This is a PqqD family protein from Alphaproteobacteria.

Target sequence: MVTIDTVLVRTDHCLVSEIDNELVMMDVQSGHYFTLDAIGNNIWNRLEQPVRVGDLCVILEQAYAAPLDVITADVLRLLDSMAGEGLVKVAA

Starting nanobody, numbered sequentially along the chain: QVQLQESGGGLVQPGGSLRLSCAASGDVDSIFKVGWYRQSPGKQRELVATITSNNFITHVYSVKGRFTISRENAKNAWYLQMNSLKPEDTGVYYCHAETFSGEESWGQGTQVTVSS

A model of the two together, with the target as the first chain:
Amino acid sequence: MVTIDTVLVRTDHCLVSEIDNELVMMDVQSGHYFTLDAIGNNIWNRLEQPVRVGDLCVILEQAYAAPLDVITADVLRLLDSMAGEGLVKVAA
Amino acid sequence: QVQLQESGGGLVQPGGSLRLSCAASGDVDSIFKVGWYRQSPGKQRELVATITSNNFITHVYSVKGRFTISRENAKNAWYLQMNSLKPEDTGVYYCHAETFSGEESWGQGTQVTVSS
Repeated sequence: MVTIDTVLVRTDHCLVSEIDNELVMMDVQSGHYFTLDAIGNNIWNRLEQPVRVGDLCVILEQAYAAPLDVITADVLRLLDSMAGEGLVKVAA
Repeated sequence: QVQLQESGGGLVQPGGSLRLSCAASGDVDSIFKVGWYRQSPGKQRELVATITSNNFITHVYSVKGRFTISRENAKNAWYLQMNSLKPEDTGVYYCHAETFSGEESWGQGTQVTVSS
């Protein structure tokens, strides 16, 4: 379960391309493919290096001018979903 | 509690298209994730595609480029556009919803038959 104190980084075993500001990814290990919208694409880019989830949420609050509690709930749910698909992992 | 009703199934020739619809009623604001599953004769129910409230979409490899999940918030409806249909796509397609609290609901299913 992802929390605001979790440090995450994106996986490196996906083929990734951008189409119309959205991200299309294929994980050759799971046999699934995924789509992220523009906000999810932004999050994916920020996970190139390890980042604490709480810090990510603060950055997104500033970028999208939305309440921090709304941003945090949405980000945690998205990251949990991505973790369940093996797209992100806990970093040391 | 969430109730789901599928529609749009039918008989179609190989290479054809169908659009499945899933209409939700009840506590629809509680829905976090909707998915389409299918069950072919003699097989277990399998995932086809999902979409979350924050637009994270998953498709299994076997439907890559052929099926697209989408939603229409104004109608509390989700869709599965199925193109380039193959006989192996034949089965009963079920709509599934998971709420923010983890409660799950299933529709009754709609039959898709791909045959000449």

The structures here were modelled and every verdict on binding was computed from them; none of it was measured in an experiment.

The first mutant carried F32→Y/N54→Q. In the starting design, F32 in CDR1 lay against the target's helical R77. N54 in CDR2 used its side chain to hydrogen-bond the backbone of the target's D74 and also touched L78. With both swaps in place, predicted affinity rose, and Y32 and Q54 were carried forward. Y32 now hydrogen-bonded the target's S81. Q54 gave up the hydrogen bond to D74 but lay across D74, R77 and L78. Glutamine is a longer version of asparagine, so its extra reach may have helped, although the two swaps were not separated.

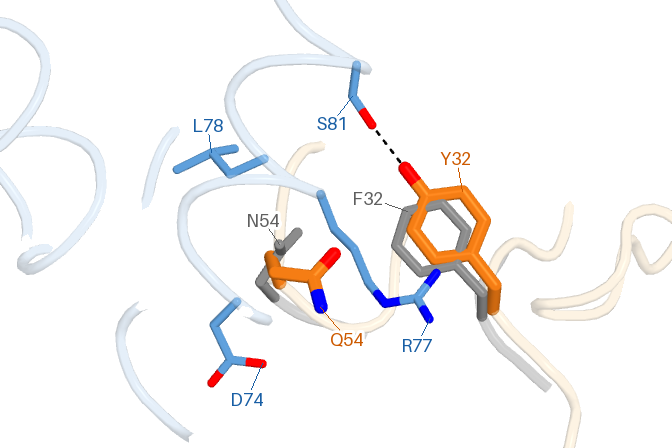
Close-up of F32→Y/N54→Q, with the old side chains in gray, the new ones in orange and the target's D74, R77, L78 and S81 in blue. Only one of the repeated predictions is pictured each time, with dashes for its possible hydrogen bonds; a bond that most other predictions lack is treated as absent in the text.

The next mutant combined Y32→P/I57→K. Y32 had been hydrogen-bonded to the target's S81. I57, in CDR2, paired backbone to backbone with T35 on a target strand and rested its side chain on the same residue. The double mutant was a better predicted binder than the working design, so P32 and K57 became part of it. The contacts do not explain why: P32 had no lasting contact with the target, and K57 kept the backbone pairing with T35 while losing the side-chain contact. What the model does show is that the hydrogen bond from Y32 could be given up in this combination.

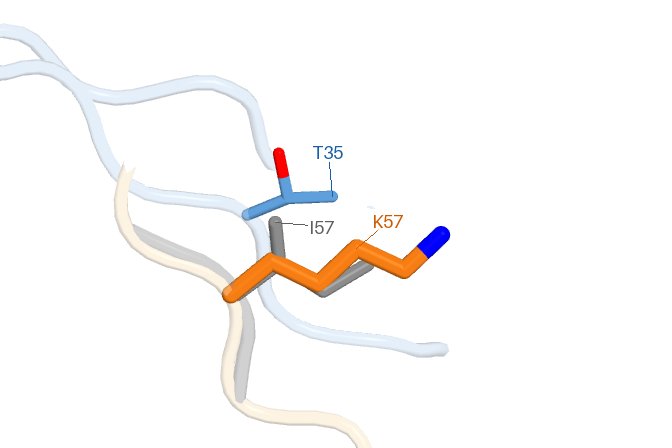
Close-up of I57→K beside the target's T35.

Next came Q54→N/K57→I, which put back the starting residues at two CDR2 positions. In the working design, Q54 covered the target's D74, R77 and L78, while K57 held T35 through the backbone alone. The modelled interface deteriorated, and Q54 and K57 stayed. N54 reached only L78, whereas I57 regained its side-chain contact with T35 and kept the backbone pairing. The shorter amide's loss of contact with D74 and R77 is a plausible cause, but the return to isoleucine happened at the same time and may have contributed.

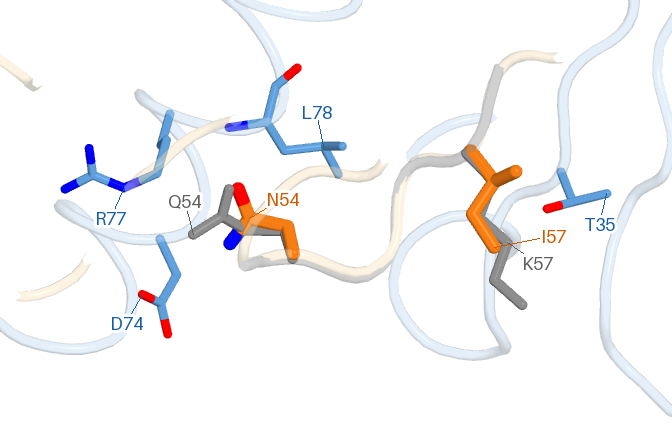
Close-up of Q54→N/K57→I with the target's T35, D74, R77 and L78.

Another mutant paired Q54→V/H59→Y. Q54 still lay over D74, R77 and L78 on the target's helix. H59, further along CDR2, paired backbone to backbone with the target's Y33 and touched it with its side chain. This mutant was a poorer predicted binder, and the working design did not change. V54 touched the same three helix residues as glutamine had, and Y59 kept both kinds of contact with Y33. Valine has no polar group to offer the charged D74 and R77, which may be where the loss arose, though H59→Y could also have played a part.

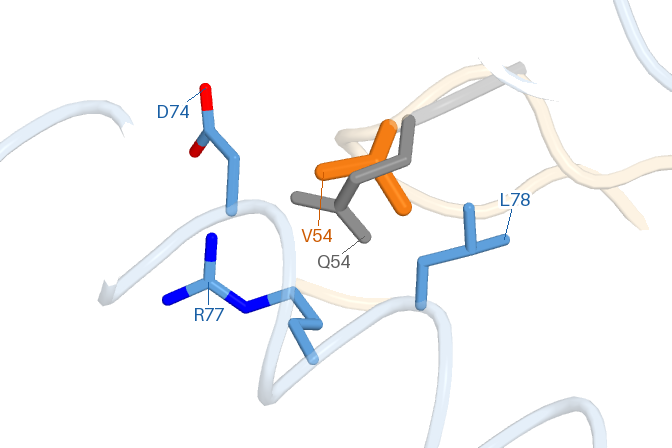
Close-up of Q54→V with the target's D74, R77 and L78.

A single swap followed, K57→R. The lysine met the target only through its backbone pairing with T35. Arginine was predicted to be tolerated, with no real change in affinity, and K57 was kept. R57 made the same backbone pairing and no other contact. Since both side chains are long and positively charged, it is reasonable to infer that the model treated them as interchangeable here.

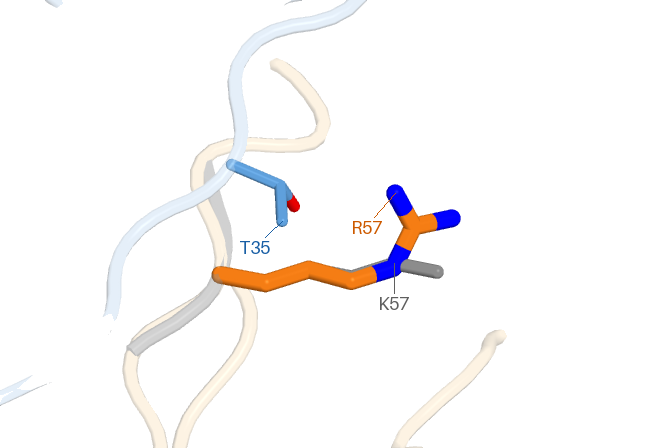
Close-up of K57→R beside the target's T35.

The mutant after that was F56→N, again a single swap. F56 sits in CDR2 and was buried among the target's F34, L36, L78, S81, M82, E85 and L87, a largely greasy pocket formed by strand, helix and loop residues. The swap was predicted to be severely damaging, and F56 stayed. The model no longer placed the mutant reliably on the target, so no new contacts can be described. Asparagine is smaller and polar, and it probably could not replace the phenylalanine ring in such nonpolar surroundings.

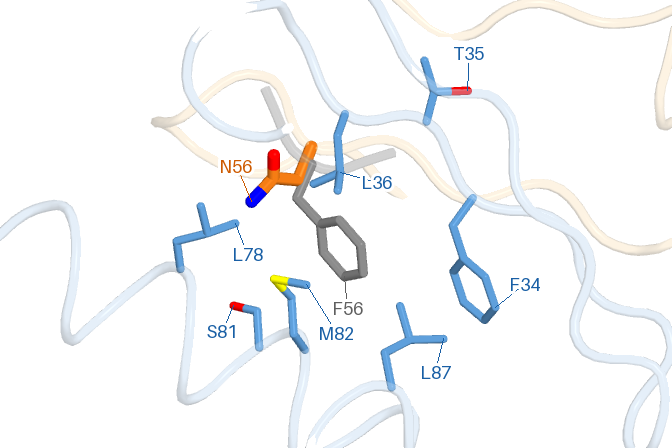
Close-up of F56→N, laid onto the earlier design's pose, with the target's F34, T35, L36, L78, S81, M82 and L87.

F56→D/K57→R addressed the same pocket with a charged residue. F56 filled the space between F34, L36, L78, S81, M82, E85 and L87 of the target, and K57 paired with T35 through its backbone. Predicted affinity fell sharply, and neither swap was kept. Once more the binding arrangement could not be modelled with confidence, so contacts for D56 and R57 would be guesswork. K57→R had been neutral by itself, which points to F56→D. A negative charge is costly to bury among nonpolar side chains, and here the target's acidic E85 lies nearby as well.

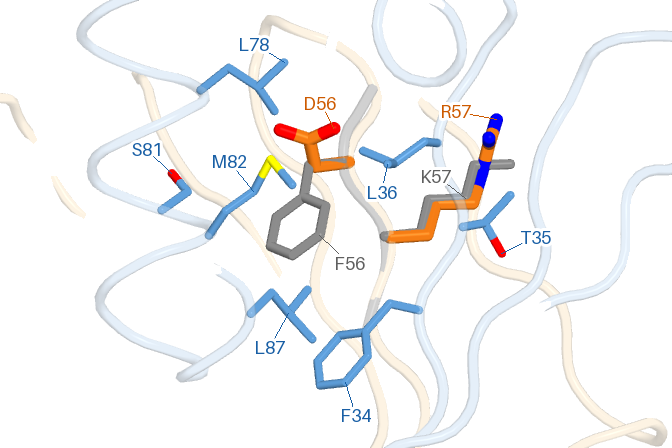
Close-up of F56→D/K57→R, laid onto the earlier design's pose, with the target's F34, T35, L36, L78, S81, M82 and L87.

The next mutant, K57→I/T58→I, placed two isoleucines side by side in CDR2. K57 had its backbone pairing with T35, and T58 touched the target's F34. The modelled interface neither improved nor deteriorated appreciably, so K57 and T58 remained. I57 added side-chain contact with T35, and I58 spread over H32, F34 and E85. The larger nonpolar surface at 58 brought no predicted net gain in this pair, and any opposing effects of the two swaps cannot be told apart.

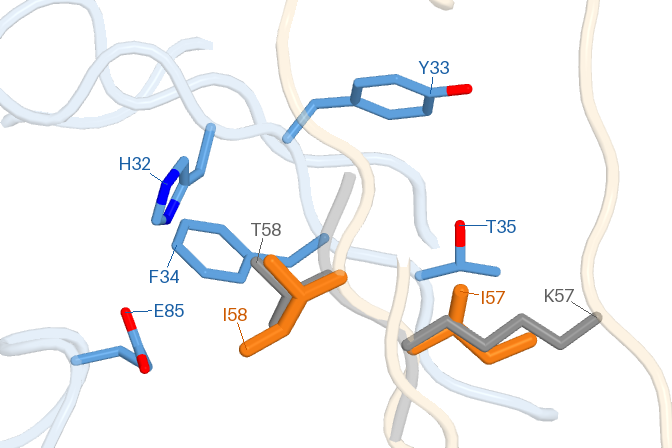
Close-up of K57→I/T58→I with the target's H32, Y33, F34, T35 and E85.

Q54→Y/F100→W enlarged the side chains in two loops. Q54 touched the target's D74, R77 and L78, while F100, in CDR3, lay against R77. The result was a far poorer predicted binder, and the working design was left as it stood. On paper the contacts looked rich: Y54 hydrogen-bonded the backbone of R77 and also S81, and it touched R77, L78 and S81, while W100 stayed against R77. The contacts therefore do not explain the large fall, nor do they show which swap was responsible.

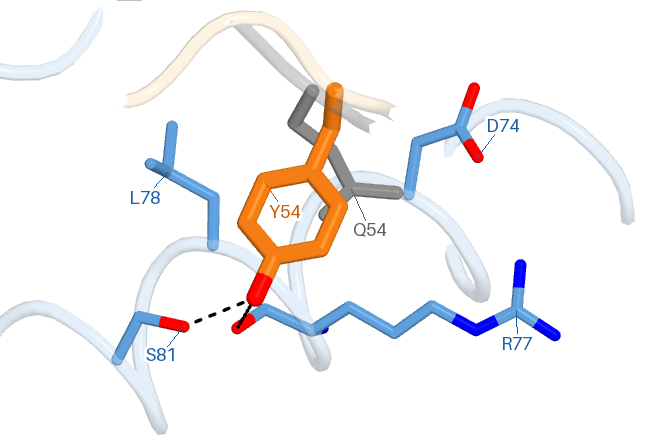
Close-up of Q54→Y with the target's D74, R77, L78 and S81.

T58→K was made alone. T58 had touched only F34 on the target's strand. Lysine proved to be a better predicted binder, and K58 joined the working design. Its longer side chain lay along H32 and F34 and formed a salt bridge with the acidic E85 on the target's helix, while the binder's Y61 lost its contact with M26. The likely reason for the gain is the combination of greater reach and a positive charge facing a negative one.

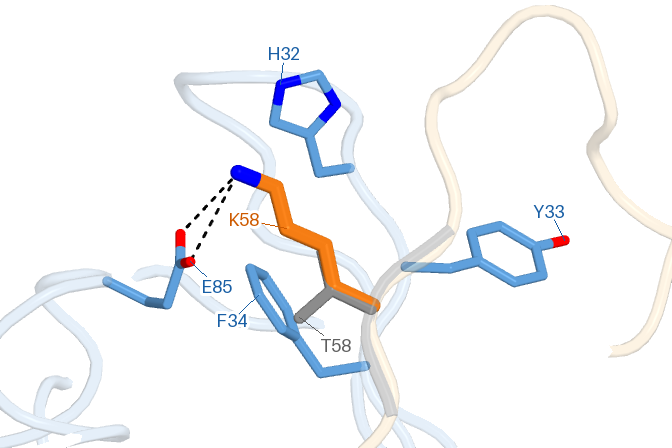
Close-up of T58→K with the target's H32, Y33, F34 and E85.

F56→L/K58→N then altered two neighbouring anchor points. F56 occupied the pocket lined by F34, L36, L78, S81, M82, E85 and L87, and K58 had its salt bridge with E85 plus contact with H32 and F34. Predicted affinity fell, and both original residues stayed. L56 still met F34, L36, S81 and M82 but lost touch with L78, E85 and L87. N58 hydrogen-bonded H32 and E85, without a salt bridge, and the binder's V60 lost its contact with H32. Leucine is nonpolar but smaller than phenylalanine, so a less well-filled pocket is one plausible cause; the loss of lysine's charge may be another.

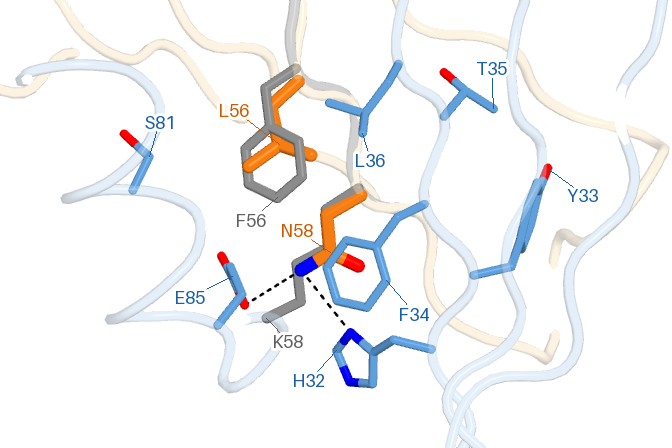
Close-up of F56→L/K58→N with the target's H32, Y33, F34, T35, L36, S81 and E85.

In K58→L/F100→Y, one swap removed a charge and the other added a hydroxyl. K58 was bridged to E85 and touched H32 and F34; F100 rested against R77. The pair was predicted to be tolerated, at about the level of the working design, which was retained. L58 still covered H32, F34 and E85, and Y100 both touched and hydrogen-bonded R77. Nearby, the binder's K64 gained a hydrogen bond to Y33, while V60 and Y61 lost contacts with H32 and G31. Gains around Y100 may have offset the lost salt bridge, but the pair cannot confirm it.

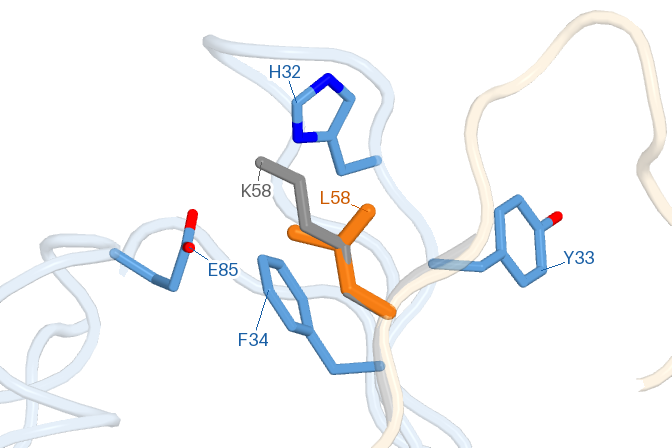
Close-up of K58→L with the target's H32, Y33, F34 and E85.

Q54→I/K57→I made two CDR2 positions nonpolar. In the working design of that moment, Q54 lay against the target's D74 and L78, and K57 was paired through its backbone with T35. The mutant was predicted to be badly damaging, and Q54 and K57 were kept. I54 touched D74, R77 and L78, while I57 preserved the backbone pairing and added side-chain contact with T35. More contact did not mean better predicted binding. As with valine, a nonpolar side chain at 54 offers nothing polar to D74 and R77, though the share due to K57→I remains unknown.

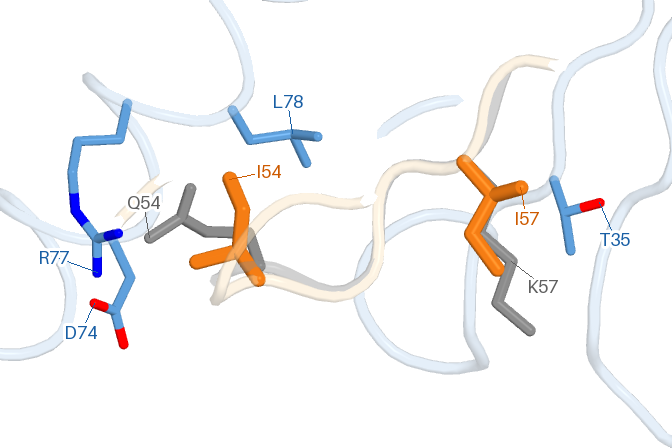
Close-up of Q54→I/K57→I with the target's T35, D74, R77 and L78.

The mutant P32→F/F100→Y changed CDR1 and CDR3 together. P32 had no lasting contact with the target, and F100 lay against R77. The modelled interface improved, and F32 and Y100 entered the working design. Both new side chains rested on R77, with no hydrogen bond from Y100 this time. An aromatic ring can interact favourably with a positively charged side chain, so the added ring at 32 may have contributed, but the two swaps were not tested apart.

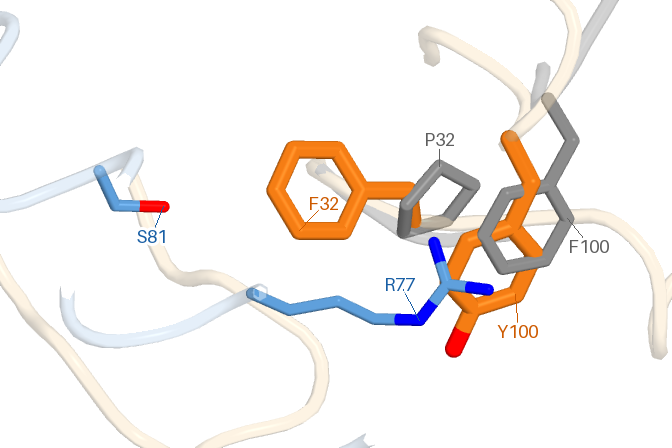
Close-up of P32→F/F100→Y with the target's R77 and S81.

K58→E/Y100→R reversed one charge and introduced another. K58 was salt-bridged to E85 and lay against H32 and F34, while Y100 rested on R77. Predicted affinity dropped steeply, and K58 and Y100 stayed. E58 hydrogen-bonded H32 and still touched H32 and F34, but it sat close to the like-charged E85. R100 remained against R77, also of like charge, and the binder's Y61 lost a backbone hydrogen bond to H32. Repulsion between E58 and E85, where there had been attraction, is a likely contributor; the share due to R100 cannot be isolated.

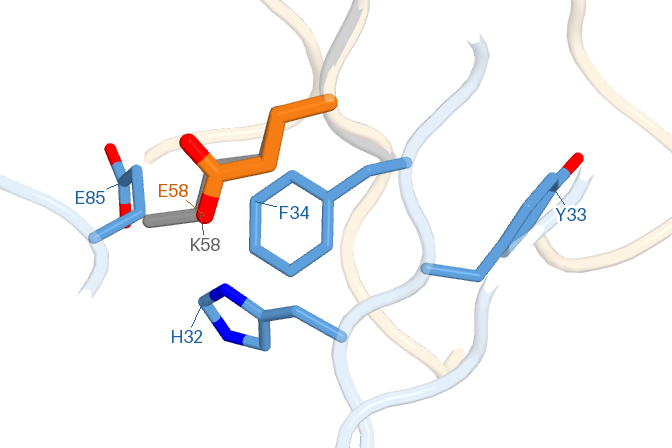
Close-up of K58→E with the target's H32, Y33, F34 and E85.

Y100→K stood alone. Y100 lay against the target's R77 from CDR3. The swap was predicted to be neutral, and tyrosine was retained. K100 still touched R77 despite the like charge. Its long, flexible chain may have let the two charges keep apart, and the aromatic ring at 100 does not appear indispensable in the model.

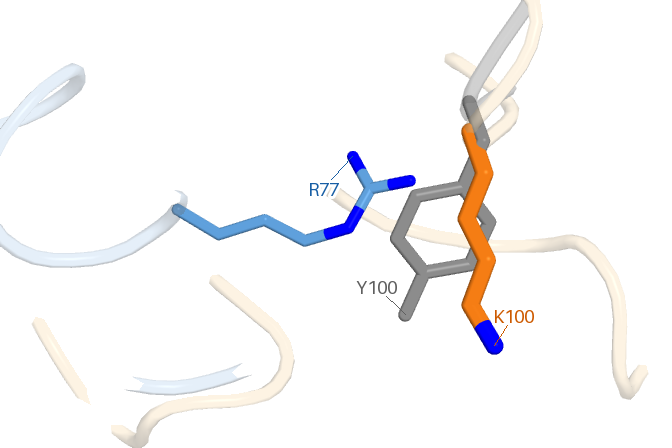
Close-up of Y100→K beside the target's R77.

K57→Y/H59→Q again altered CDR2 along the target's strand. K57 by now touched T35 with its side chain as well as pairing with it through the backbone, and H59 paired backbone to backbone with Y33. The double mutant was a poorer predicted binder, so neither swap was adopted. Y57 and Q59 preserved those contacts, but the binder's K64 no longer touched Y33 with its side chain. That lost contact is small evidence for a cause, and the fall remains largely unexplained.

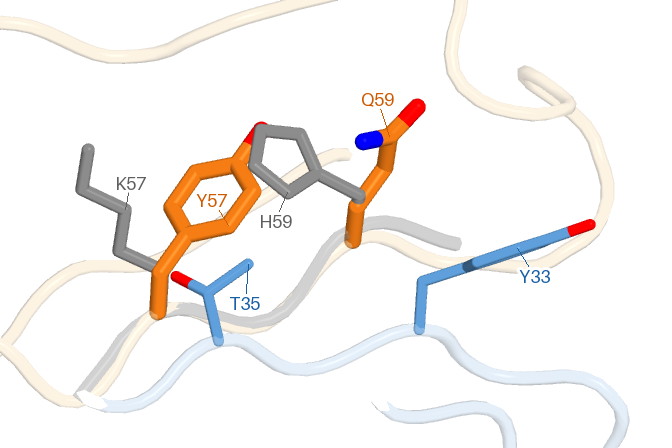
Close-up of K57→Y/H59→Q with the target's Y33 and T35.

The best design overall was therefore the P32→F/F100→Y mutant, a far better predicted binder than the starting nanobody. It differs from the start by N54→Q, I57→K, T58→K and F100→Y; position 32 ended as phenylalanine, where it began.

Final design: QVQLQESGGGLVQPGGSLRLSCAASGDVDSIFKVGWYRQSPGKQRELVATITSQNFKKHVYSVKGRFTISRENAKNAWYLQMNSLKPEDTGVYYCHAETYSGEESWGQGTQVTVSS

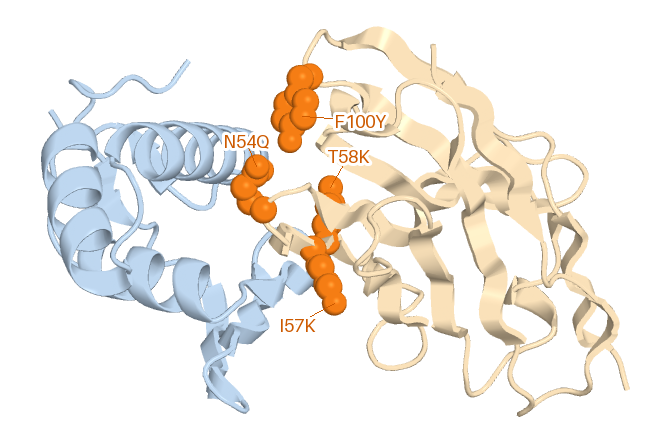
The whole final complex, with the target in pale blue, the binder in pale orange and the side chains that differ from the start as orange spheres.

The predictions favor a binder that centres CDR2 on this target. The clearest requirement is a large, nonpolar aromatic at 56 to fill the pocket around F34, L36, L78, M82 and L87: asparagine alone was severely damaging, aspartate was equally so alongside a neutral swap, and leucine fared worse in a pair. Position 58 favors lysine, which beat threonine on its own and can bridge E85. Leucine held level when paired with F100→Y, so the bridge may not be essential, but a negative charge there is best avoided.

At 54, the predictions favor glutamine near D74, R77 and L78. Asparagine, valine, isoleucine and tyrosine all lost ground, though always with a second swap, and touching more of the target did not rescue them. Position 57 accepts lysine or arginine equally; isoleucine gave mixed results in pairs, and tyrosine did worse in one. At 59, histidine is the safer choice, since tyrosine and glutamine appeared only in losing pairs, even with the backbone pairing to Y33 intact.

Around R77 the demands look looser. Tyrosine or lysine serves at 100, while tryptophan and arginine appeared only in pairs that fell sharply. At 32, phenylalanine, tyrosine and proline each featured in an improving pair, so no single preference is established. The broader lesson is to match the pocket's greasiness and the helix's charges first, and not to trust a longer list of contacts as proof of better predicted binding.